How can a nanobody grip a surface crowded with arginines, where charged and polar groups already have good partners in water and nonpolar patches are small? That is the problem posed by this site on an endonuclease domain-containing protein from Agreia.

Target sequence: MIDALIDAVQCQPEEYSVVVIDSALNKGLVTLRQLEAAFERLPRRYTRALGRADGRSQSGTETLVRLRLRALGIRVSLQVRVSGVGYVDLIVGDRFVLECDSRRFHTGHERYHGDRLRDRELIRLGYLPMRLTYEMIMFDWPETLETILSRVRRREHLWPRRSKTGKTAARRTKTRDEDGSS

Starting nanobody: QVQLVESGGGLVQPGGSLRLSCAASGFTVRYYAMAWFRQAPGKEREGVSWLFSDGGEKTYVDSVKDRFTISRHNANNTVYLQMNMLKPEDTAIYYCAAAERSPPEPTAEIMDYWGQGTQVTVSS

Folding the sequences together gives this model.
């Protein structure tokens, strides 16, 4: 339980330690109060994993994508509700939706048509959906990342209606964190 | 012993500014989802702004977007709400809250810890 989680954190790279912590928090197996208390007994280098944890991530692949993009300074929002669609796994910037598959292999009936309708609705609302398979995240990350970065460099992750006269884009650009500046 | 203590409320004219503070003890704000809620007279408590634990991710209810800024100062274990361009409809008791989990839509029901509230009154 908490002791097993602490052992795993000490035996794994930071990225995978965050995956384990996120999963435990998401499943309600531990509380943040329990984790804080347990980490006080550890060398301070392990508290980085706790500081990067977020129990909103529904799967290890969501956690990995979050960590990797944020390490590059890319703005990522988690589990965002989109009216008419439901919750999406990640949004890069304003409109670039990433849906992360958590399973190595699909088994049984998959909702193929439902996924297509979801993507169609996202596109109708002006989002840019991209579905990331388990394999793309775990075994082909450099190529997957290059595709994501190419869209970010072209500013395709931002709403296109920003203009000098509108000035509405300023509302969306104030999501950067200031807590480290002091 | 978890405690959240709000301060910085008061009376201000329309168009004015206030900065609310939420000093936390008994836990480290860096690891928690932190939120501001408000409750106007005769209204239900509503979420105003959220600051999530990782990456400084922030969200705002539409009515305060571009006017309010949530922030965190880790050295003081304090969360702030900078409120600019205040309007009479912003009049409410403002509450600081914290959640053990980072809910997608943090409603009042899923917050684990609450402050006592601080009154903000916007009136000419």
């Amino acid at each position: 339980m908490i002791d097993a989680l602490i052992d795993a954190v000490q035996c794994q790279p930071e990225e995978y330690s965050v995956v384990v912590i996120d999963s435990a928090l998401n499943k309600g197996l531990v509380t943040l109060r329990q984790l804080e208390a347990a980490f006080e007994r550890l060398p301070r280098r392990y508290t980085r994993a706790l500081g990067r944890a977020d129990g909103r991530s529904q799967s290890g692949t969501e956690t990995l994508v979050r960590l990797r993009l944020r390490a590059l300074g890319i703005r990522v929002s988690l589990q965002v509700r989109v009216s008419g669609v439901g919750y999406v796994d990640l949004i890069v910037g304003d409109r670039f939706v990433l849906e992360c598959d958590s399973r190595r292999f699909h088994t049984g009936h998959e909702r193929y048509h439902g996924d297509r309708l979801r993507d169609r609705e996202l596109i109708r609302l002006g989002y840019l959906p991209m579905r990331l398979t388990y394999e793309m995240i775990m075994f082909d990350w450099p190529e997957t990342l290059e595709t994501i970065l190419s869209r970010v460099r072209r500013r395709e992750h931002l709403w296109p209606r920003r203009s000098k006269t509108g000035k509405t884009a300023a509302r969306r650009t104030k999501t950067r964190d200031e807590d480290g500046s002091s | 012993q978890v405690q959240l203590v709000e301060s910085g409320g008061g009376l201000v004219q329309p168009g004015g500014s206030l900065r609310l503070s939420c000093a936390a003890s008994g836990f480290t704000v860096r690891y928690y989802a932190m939120a501001w809620f408000r409750q106007a007279p005769g209204k239900e408590r509503e979420g105003v702004s959220w600051l999530f634990s990782d990456g400084g991710e922030k969200t705002y209810v539409d009515s305060v977007k571009d006017r309010f800024t949530i922030s965190r100062h880790n050295a003081n274990n304090t969360v702030y709400l900078q409120m600019n361009m205040l309007k009479p409809e912003d009049t409410a008791i403002y509450y600081c809250a914290a959640a053990e989990r980072s809910p997608p839509e943090p409603t009042a029901e899923i917050m684990d810890y609450w402050g006592q509230g601080t009154q903000v009154t916007v009136s000419s």

All structures and changes in binding here come from computation, not experiment. Each variant is built on and compared with the baseline, the best design so far. Residues are numbered sequentially along each chain, not by an antibody scheme, and CDR1, CDR2 and CDR3 are the nanobody's binding loops.

## Variant 1

What follows from Thr28Val/Ser53Phe/Gly56Lys, spread over CDR1 and CDR2?

Predicted binding is greatly reduced. In the baseline, Thr28 hydrogen-bonds to target Glu36 and Ser53 to the backbone of target Ala53, while Gly56 has no stable partner. Removing both hydroxyls may be costly, but the variant cannot be placed reliably, and no single substitution can be blamed.

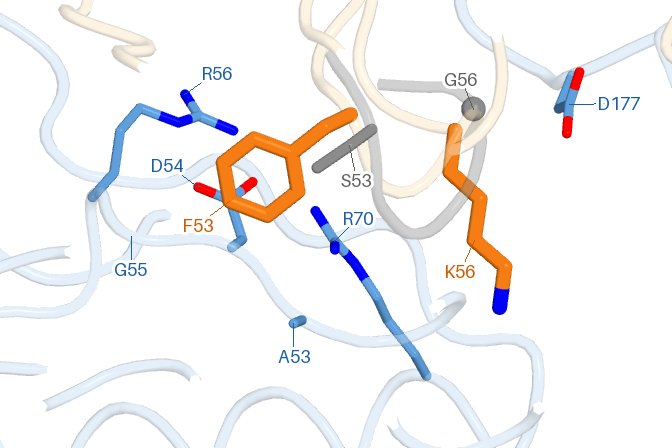
Ser53Phe and Gly56Lys overlaid on the baseline pose near target Ala53, Arg56 and Arg70, with old side chains gray, new ones orange and target residues blue. Only one of the repeated predictions is pictured each time, with dashes for its possible hydrogen bonds; the text follows the consensus of the predictions, so the two can differ.

## Variant 2

How does Tyr32Met/Lys58Ser/Tyr113Arg, with one substitution in each loop, fare?

It is predicted to bind far worse, and no dependable pose emerges. Tyr32 lies against target Leu32 and Glu36, hydrogen-bonding to Glu36 and the Arg33 backbone, and methionine lacks its ring and hydroxyl. Lys58 has no lasting contact, and Tyr113 only grazes target Arg33, which another arginine might repel. The starting design remains the baseline.

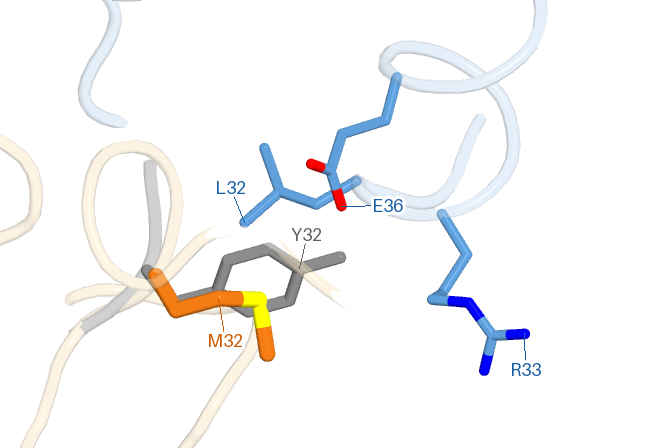
Tyr32Met superimposed on the baseline pose beside target Leu32, Arg33 and Glu36.

## Variant 3

What does Tyr31Pro do on its own in CDR1?

The model makes binding much less likely. Tyr31 rests on Glu36, Leu50 and Gly51 in the target's helices, whereas the proline variant has no trustworthy placement. Proline probably both fails to cover this patch and constrains the loop's backbone, and it is not kept.

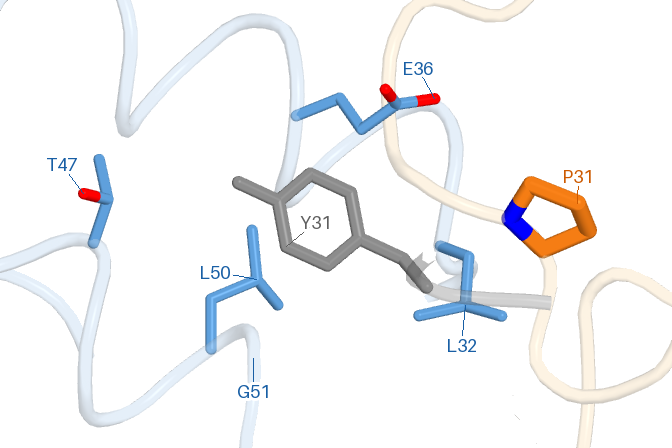
Tyr31Pro overlaid on the baseline pose near target Glu36, Leu50 and Gly51.

## Variant 4

What happens when Glu100Asp shortens a CDR3 acid by one carbon?

Predicted binding is improved, and this becomes the baseline. Glu100 touches target Leu32 and hydrogen-bonds to the backbone of Leu32 and Arg33. Asp100 keeps those bonds, adds a backbone-to-backbone bond with Leu32, and nestles against target Thr31 and Arg33. The shorter side chain plausibly draws the loop closer.

Elsewhere, binder Asp54 gains packing with target Arg70, as does binder Ser102 with target Gly55, while binder Pro104 leaves target Gln79.

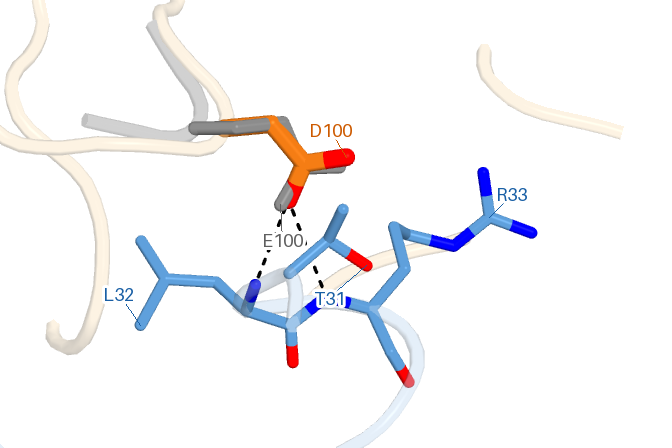
Glu100Asp beside target Thr31, Leu32 and Arg33.

## Variant 5

Does the hydroxyl added by Phe52Tyr in CDR2 make a difference?

Predicted binding is essentially unchanged, so the baseline keeps phenylalanine. Either ring lies against target Arg56. Aromatic rings generally suit arginine's flat, charged end, and the hydroxyl finds no new partner.

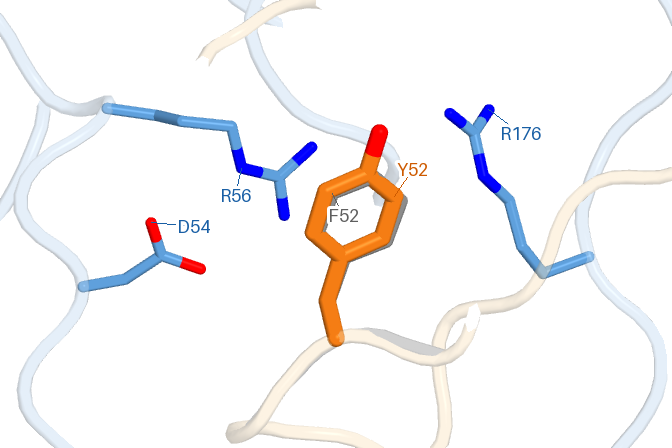
Phe52Tyr with target Asp54, Arg56 and Arg176.

## Variant 6

What comes of enlarging a CDR1 side chain with Ala33Leu?

The variant is predicted to bind about as well as the baseline, which stays. Neither side chain makes consistent contact with the target. Binder Thr59 picks up a contact with target Arg172, without evident benefit.

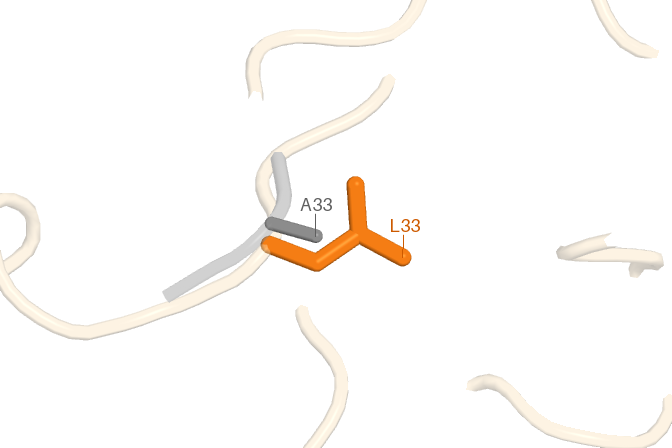
Ala33Leu, with no target residue near enough to draw.

## Variant 7

How does the interface respond to Ser53Thr/Gly56Lys/Glu105Ser in CDR2 and CDR3?

Predicted binding is reduced. Glu105 forms a salt bridge with target Arg81 and both packs and hydrogen-bonds with target Tyr87, but the short, neutral serine holds neither. Thr53 preserves the bond to the target Ala53 backbone, and Lys56 reaches target Arg70.

The pose also shifts, and binder Asp54 loses its packing and backbone hydrogen bond with Arg70. Losing the glutamate is a plausible cause, though the substitutions are not separated.

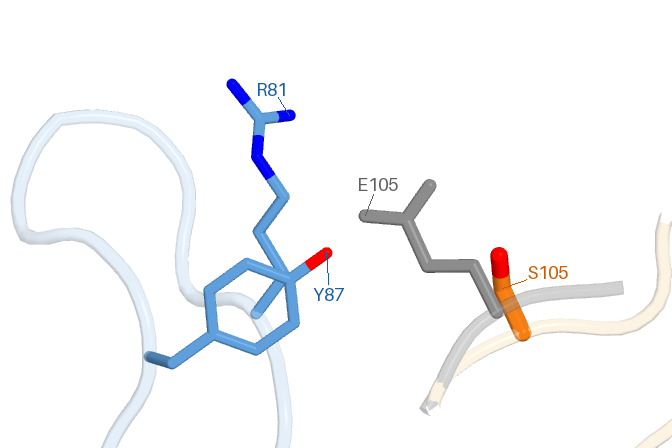
Glu105Ser beside target Arg81 and Tyr87.

## Variant 8

What is the effect of Tyr31Asn/Asp54Leu/Asp100Glu, across all three loops?

Binding becomes far less likely by the model, which settles on no reliable pose. In the baseline, binder Asp54 forms salt bridges with target Arg66 and Arg70, which leucine cannot do. The variant also gives up the Tyr31 ring and restores the less favored glutamate at position 100, so all three may contribute.

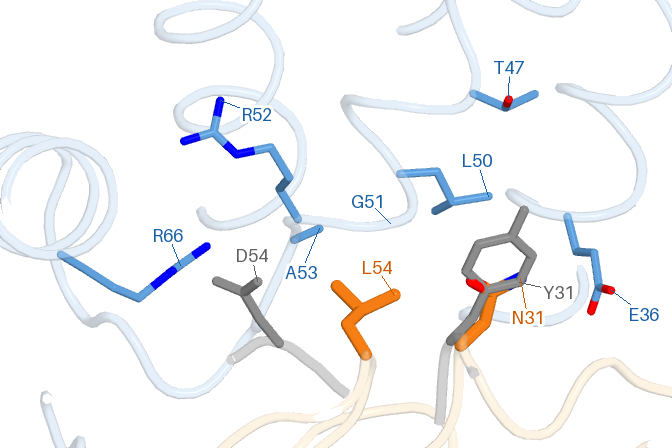
Asp54Leu and Tyr31Asn overlaid on the baseline pose near target Glu36, Leu50, Arg52 and Arg66.

## Variant 9

What does a hydroxyl do in CDR1, added by Phe27Tyr?

Predicted binding is sharply reduced. Phe27 only brushes target Arg33 and Glu36, and Tyr27 brushes Glu36 alone. These contacts do not explain so large a loss.

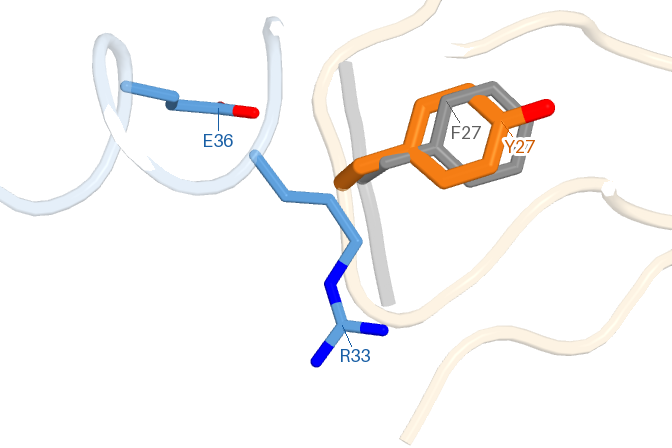
Phe27Tyr near target Arg33 and Glu36.

## Variant 10

And what if Tyr31Phe takes a hydroxyl out of CDR1?

This variant is predicted to bind worse, so tyrosine stays. Phenylalanine covers the same target residues, Glu36, Leu50 and Gly51. The hydroxyl therefore seems to contribute, although the contacts do not show how.

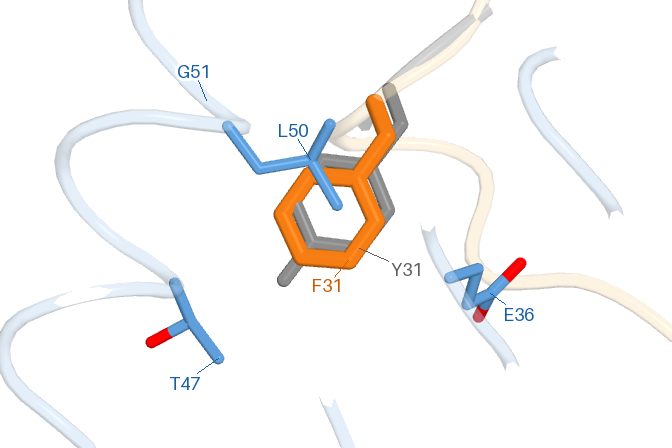
Tyr31Phe with target Glu36, Thr47, Leu50 and Gly51.

## Variant 11

What results from Ala33Leu/Phe52Tyr/Pro103Val, which alters each loop?

Predicted binding is improved, and all three substitutions enter the baseline. Their own contacts hardly change: Leu33 has no stable partner, Tyr52 lies against target Arg56, and Val103 skims Arg56 as proline does.

Nearby, binder Pro104 gains packing with target Arg56 and Gln79, and binder Glu105 with target Arg81. Binder Val2, Asp54 and Ser102 lose packing with target Arg33, Arg70 and Gly55, respectively. Replacing a rigid proline may let CDR3 settle differently. However, Pro103Val is never tried alone, and the other two, though neutral separately, could matter in combination.

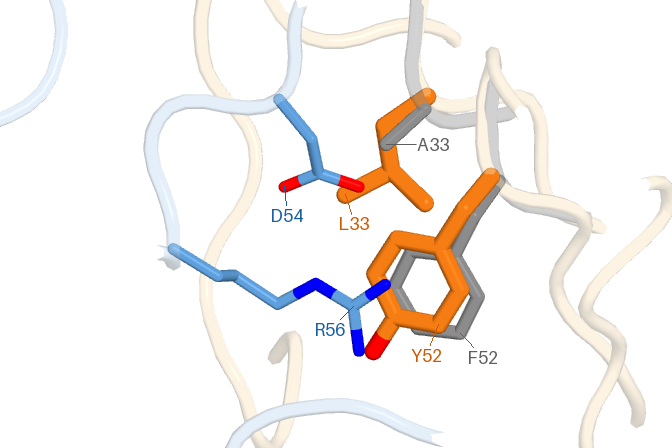
Phe52Tyr and Ala33Leu, shown with target Asp54 and Arg56.

## Variant 12

How does Phe27Val, a smaller nonpolar residue in CDR1, compare?

By the model, binding is about equally likely, and the baseline is retained. Valine, like phenylalanine, makes only glancing contact with target Arg33 and Glu36, though binder Tyr113 loses a hydrogen bond it now makes to Arg33. The ring at position 27 appears dispensable, so the earlier trouble with tyrosine may lie in accommodating its hydroxyl.

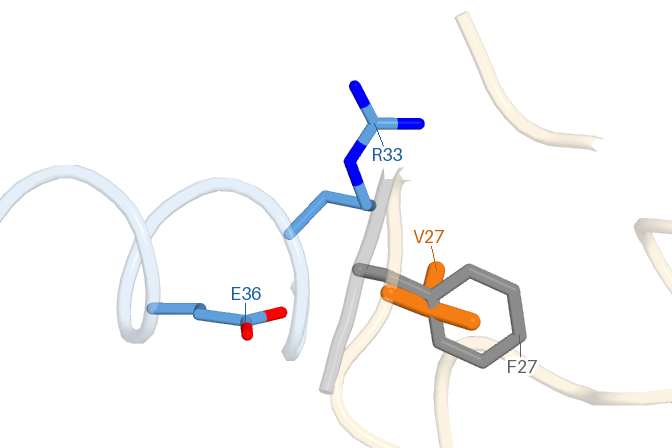
Phe27Val near target Arg33 and Glu36.

## Variant 13

Where does Arg30Lys/Tyr52Asp/Asp100Glu leave the design?

It is predicted to bind much worse, with no credible pose. Arg30 in CDR1 has no regular target contact to lose. Aspartate at position 52 offers target Arg56 an opposite charge but removes the ring that lies against it, while Glu100 may undo the close fit at target Thr31, Leu32 and Arg33. Their shares of the loss are unknown.

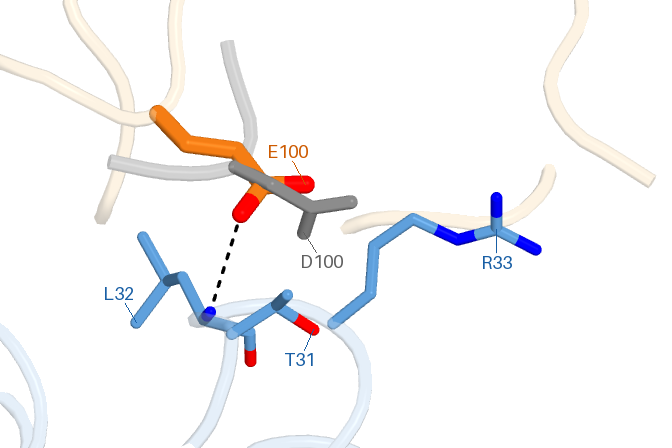
Asp100Glu with target Thr31, Leu32 and Arg33.

## Variant 14

What do CDR2 and CDR3 make of Tyr52Phe/Val103Thr/Glu105Val?

Predicted binding is reduced. Phe52 keeps the contact with target Arg56, and Thr103 grazes it as valine does. Val105 rests on target Tyr87 but lacks glutamate's hydrogen bond to it and contact with target Arg81. Binder Pro104 also slips off Arg56. As in variant 7, the result suggests a preference for glutamate at position 105 without isolating it.

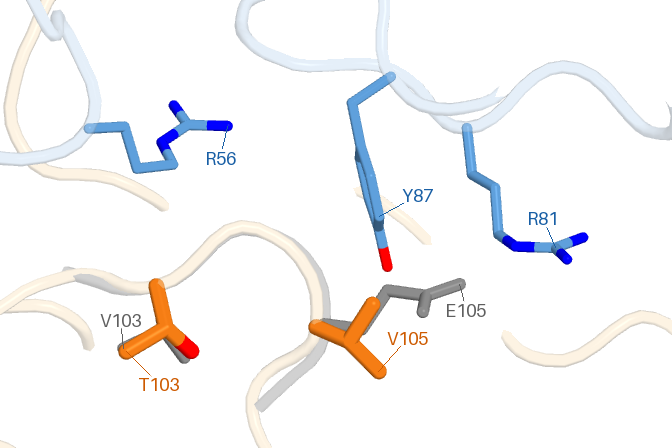
Glu105Val and Val103Thr beside target Arg56, Arg81 and Tyr87.

## Variant 15

What is expected of Asp54Gln/Glu105Asp/Tyr113Ala, also in CDR2 and CDR3?

Binding is far less likely, according to the model. Binder Asp54 lies against target Arg52 and pairs with Arg66 and Arg70, whereas neutral Gln54 merely grazes target Gly51. Asp105 still hydrogen-bonds to target Tyr87 but misses Arg81, and Ala113 loses tyrosine's packing and hydrogen bond with target Arg33. The lost salt bridges probably matter, but all three substitutions give up arginine contacts.

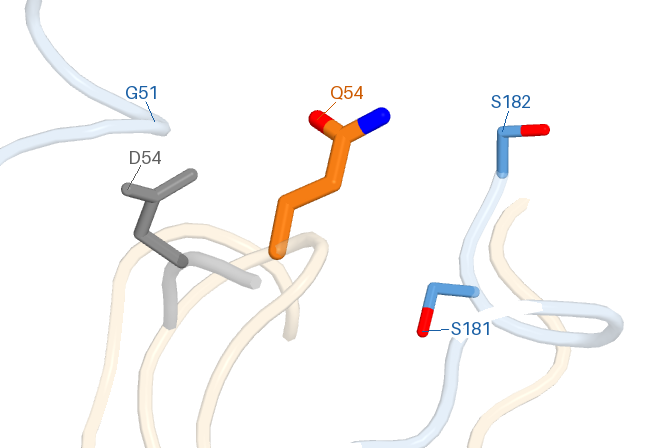
Asp54Gln, with the old binder overlaid on the new pose, near target Gly51, Ser181 and Ser182.

## Variant 16

How does Phe27Asn/Tyr31Met/Gly55Tyr in CDR1 and CDR2 turn out?

Predicted binding is greatly reduced, and the pose is too uncertain to read. Methionine replaces the ring that covers target Glu36, Leu50 and Gly51, and asparagine makes position 27 polar. Binder Gly55 sits just within reach of target Arg70 and Arg176, where tyrosine might crowd the interface or strain the loop. Any of these could be responsible.

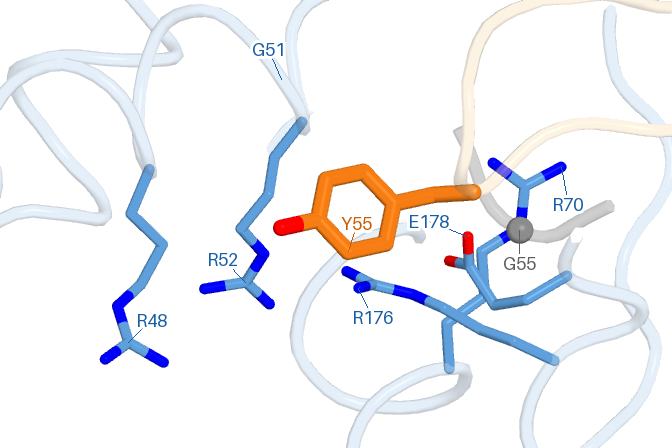
Gly55Tyr superimposed on the baseline pose near target Arg52, Arg70 and Arg176.

## Variant 17

What happens with Tyr31His/Ser53Gln/Pro104Ser, one in each loop?

The variant is predicted to bind worse and is not kept. His31 hydrogen-bonds to target Glu36 and still meets Leu50, but loses tyrosine's packing with Glu36 and Gly51. Gln53 trades serine's bond to the target Ala53 backbone for faint contacts. Ser104 stays against target Gln79 and Tyr87 and bonds to the Gln79 backbone, but leaves Arg56.

Binder Tyr32 and Asp54 gain packing with target Glu36 and Arg70, respectively. Apparently the new contacts do not repay those lost.

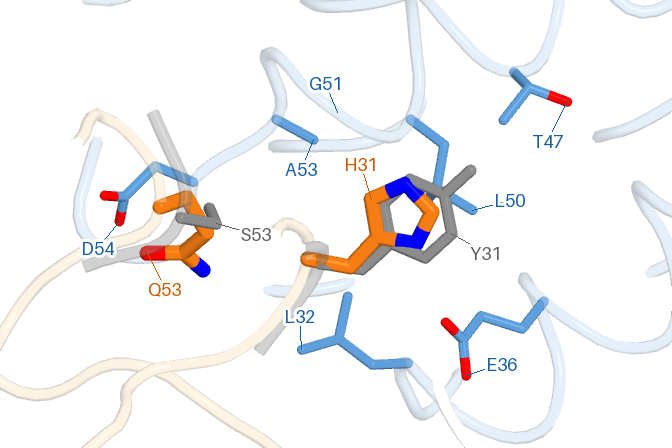
Tyr31His and Ser53Gln near target Glu36, Leu50, Gly51 and Ala53.

## What this target wants

The best design overall is variant 11: QVQLVESGGGLVQPGGSLRLSCAASGFTVRYYLMAWFRQAPGKEREGVSWLYSDGGEKTYVDSVKDRFTISRHNANNTVYLQMNMLKPEDTAIYYCAAADRSVPEPTAEIMDYWGQGTQVTVSS

It carries Ala33Leu/Phe52Tyr/Glu100Asp/Pro103Val and is predicted to bind far better than the start, with a confidently modelled interface.

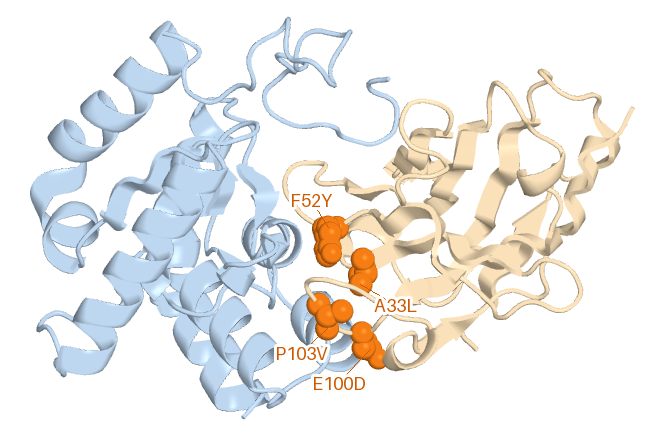
The whole final complex, with the target pale blue, the binder pale orange and side chains that differ from the start as orange spheres.

In CDR1, the predictions favor Thr28 and Tyr32 as hydrogen-bond partners for target Glu36, and Tyr31 over target Leu50 and Gly51, where even phenylalanine does less well. In CDR2, they favor an aromatic residue at position 52 against target Arg56, a small hydroxyl residue at 53 for the target backbone, and Asp54 paired with target Arg66 and Arg70. Binder Glu57, never varied, forms salt bridges with target Arg56 and Arg70.

In CDR3, the clearest preference is aspartate over glutamate at position 100, against the backbone of target Leu32 and Arg33. Pro104 and Glu105 together cover target Gln79, Arg81 and Tyr87, and Tyr113 meets target Arg33. Val103 is favored in company with Leu33 and Tyr52.

The predictions argue against tyrosine at binder position 27 and proline at 31. Less directly, since the evidence comes from combined substitutions, they also discourage neutralizing Asp54 or Glu105, removing interface rings, and placing bulky residues at 53 or 55.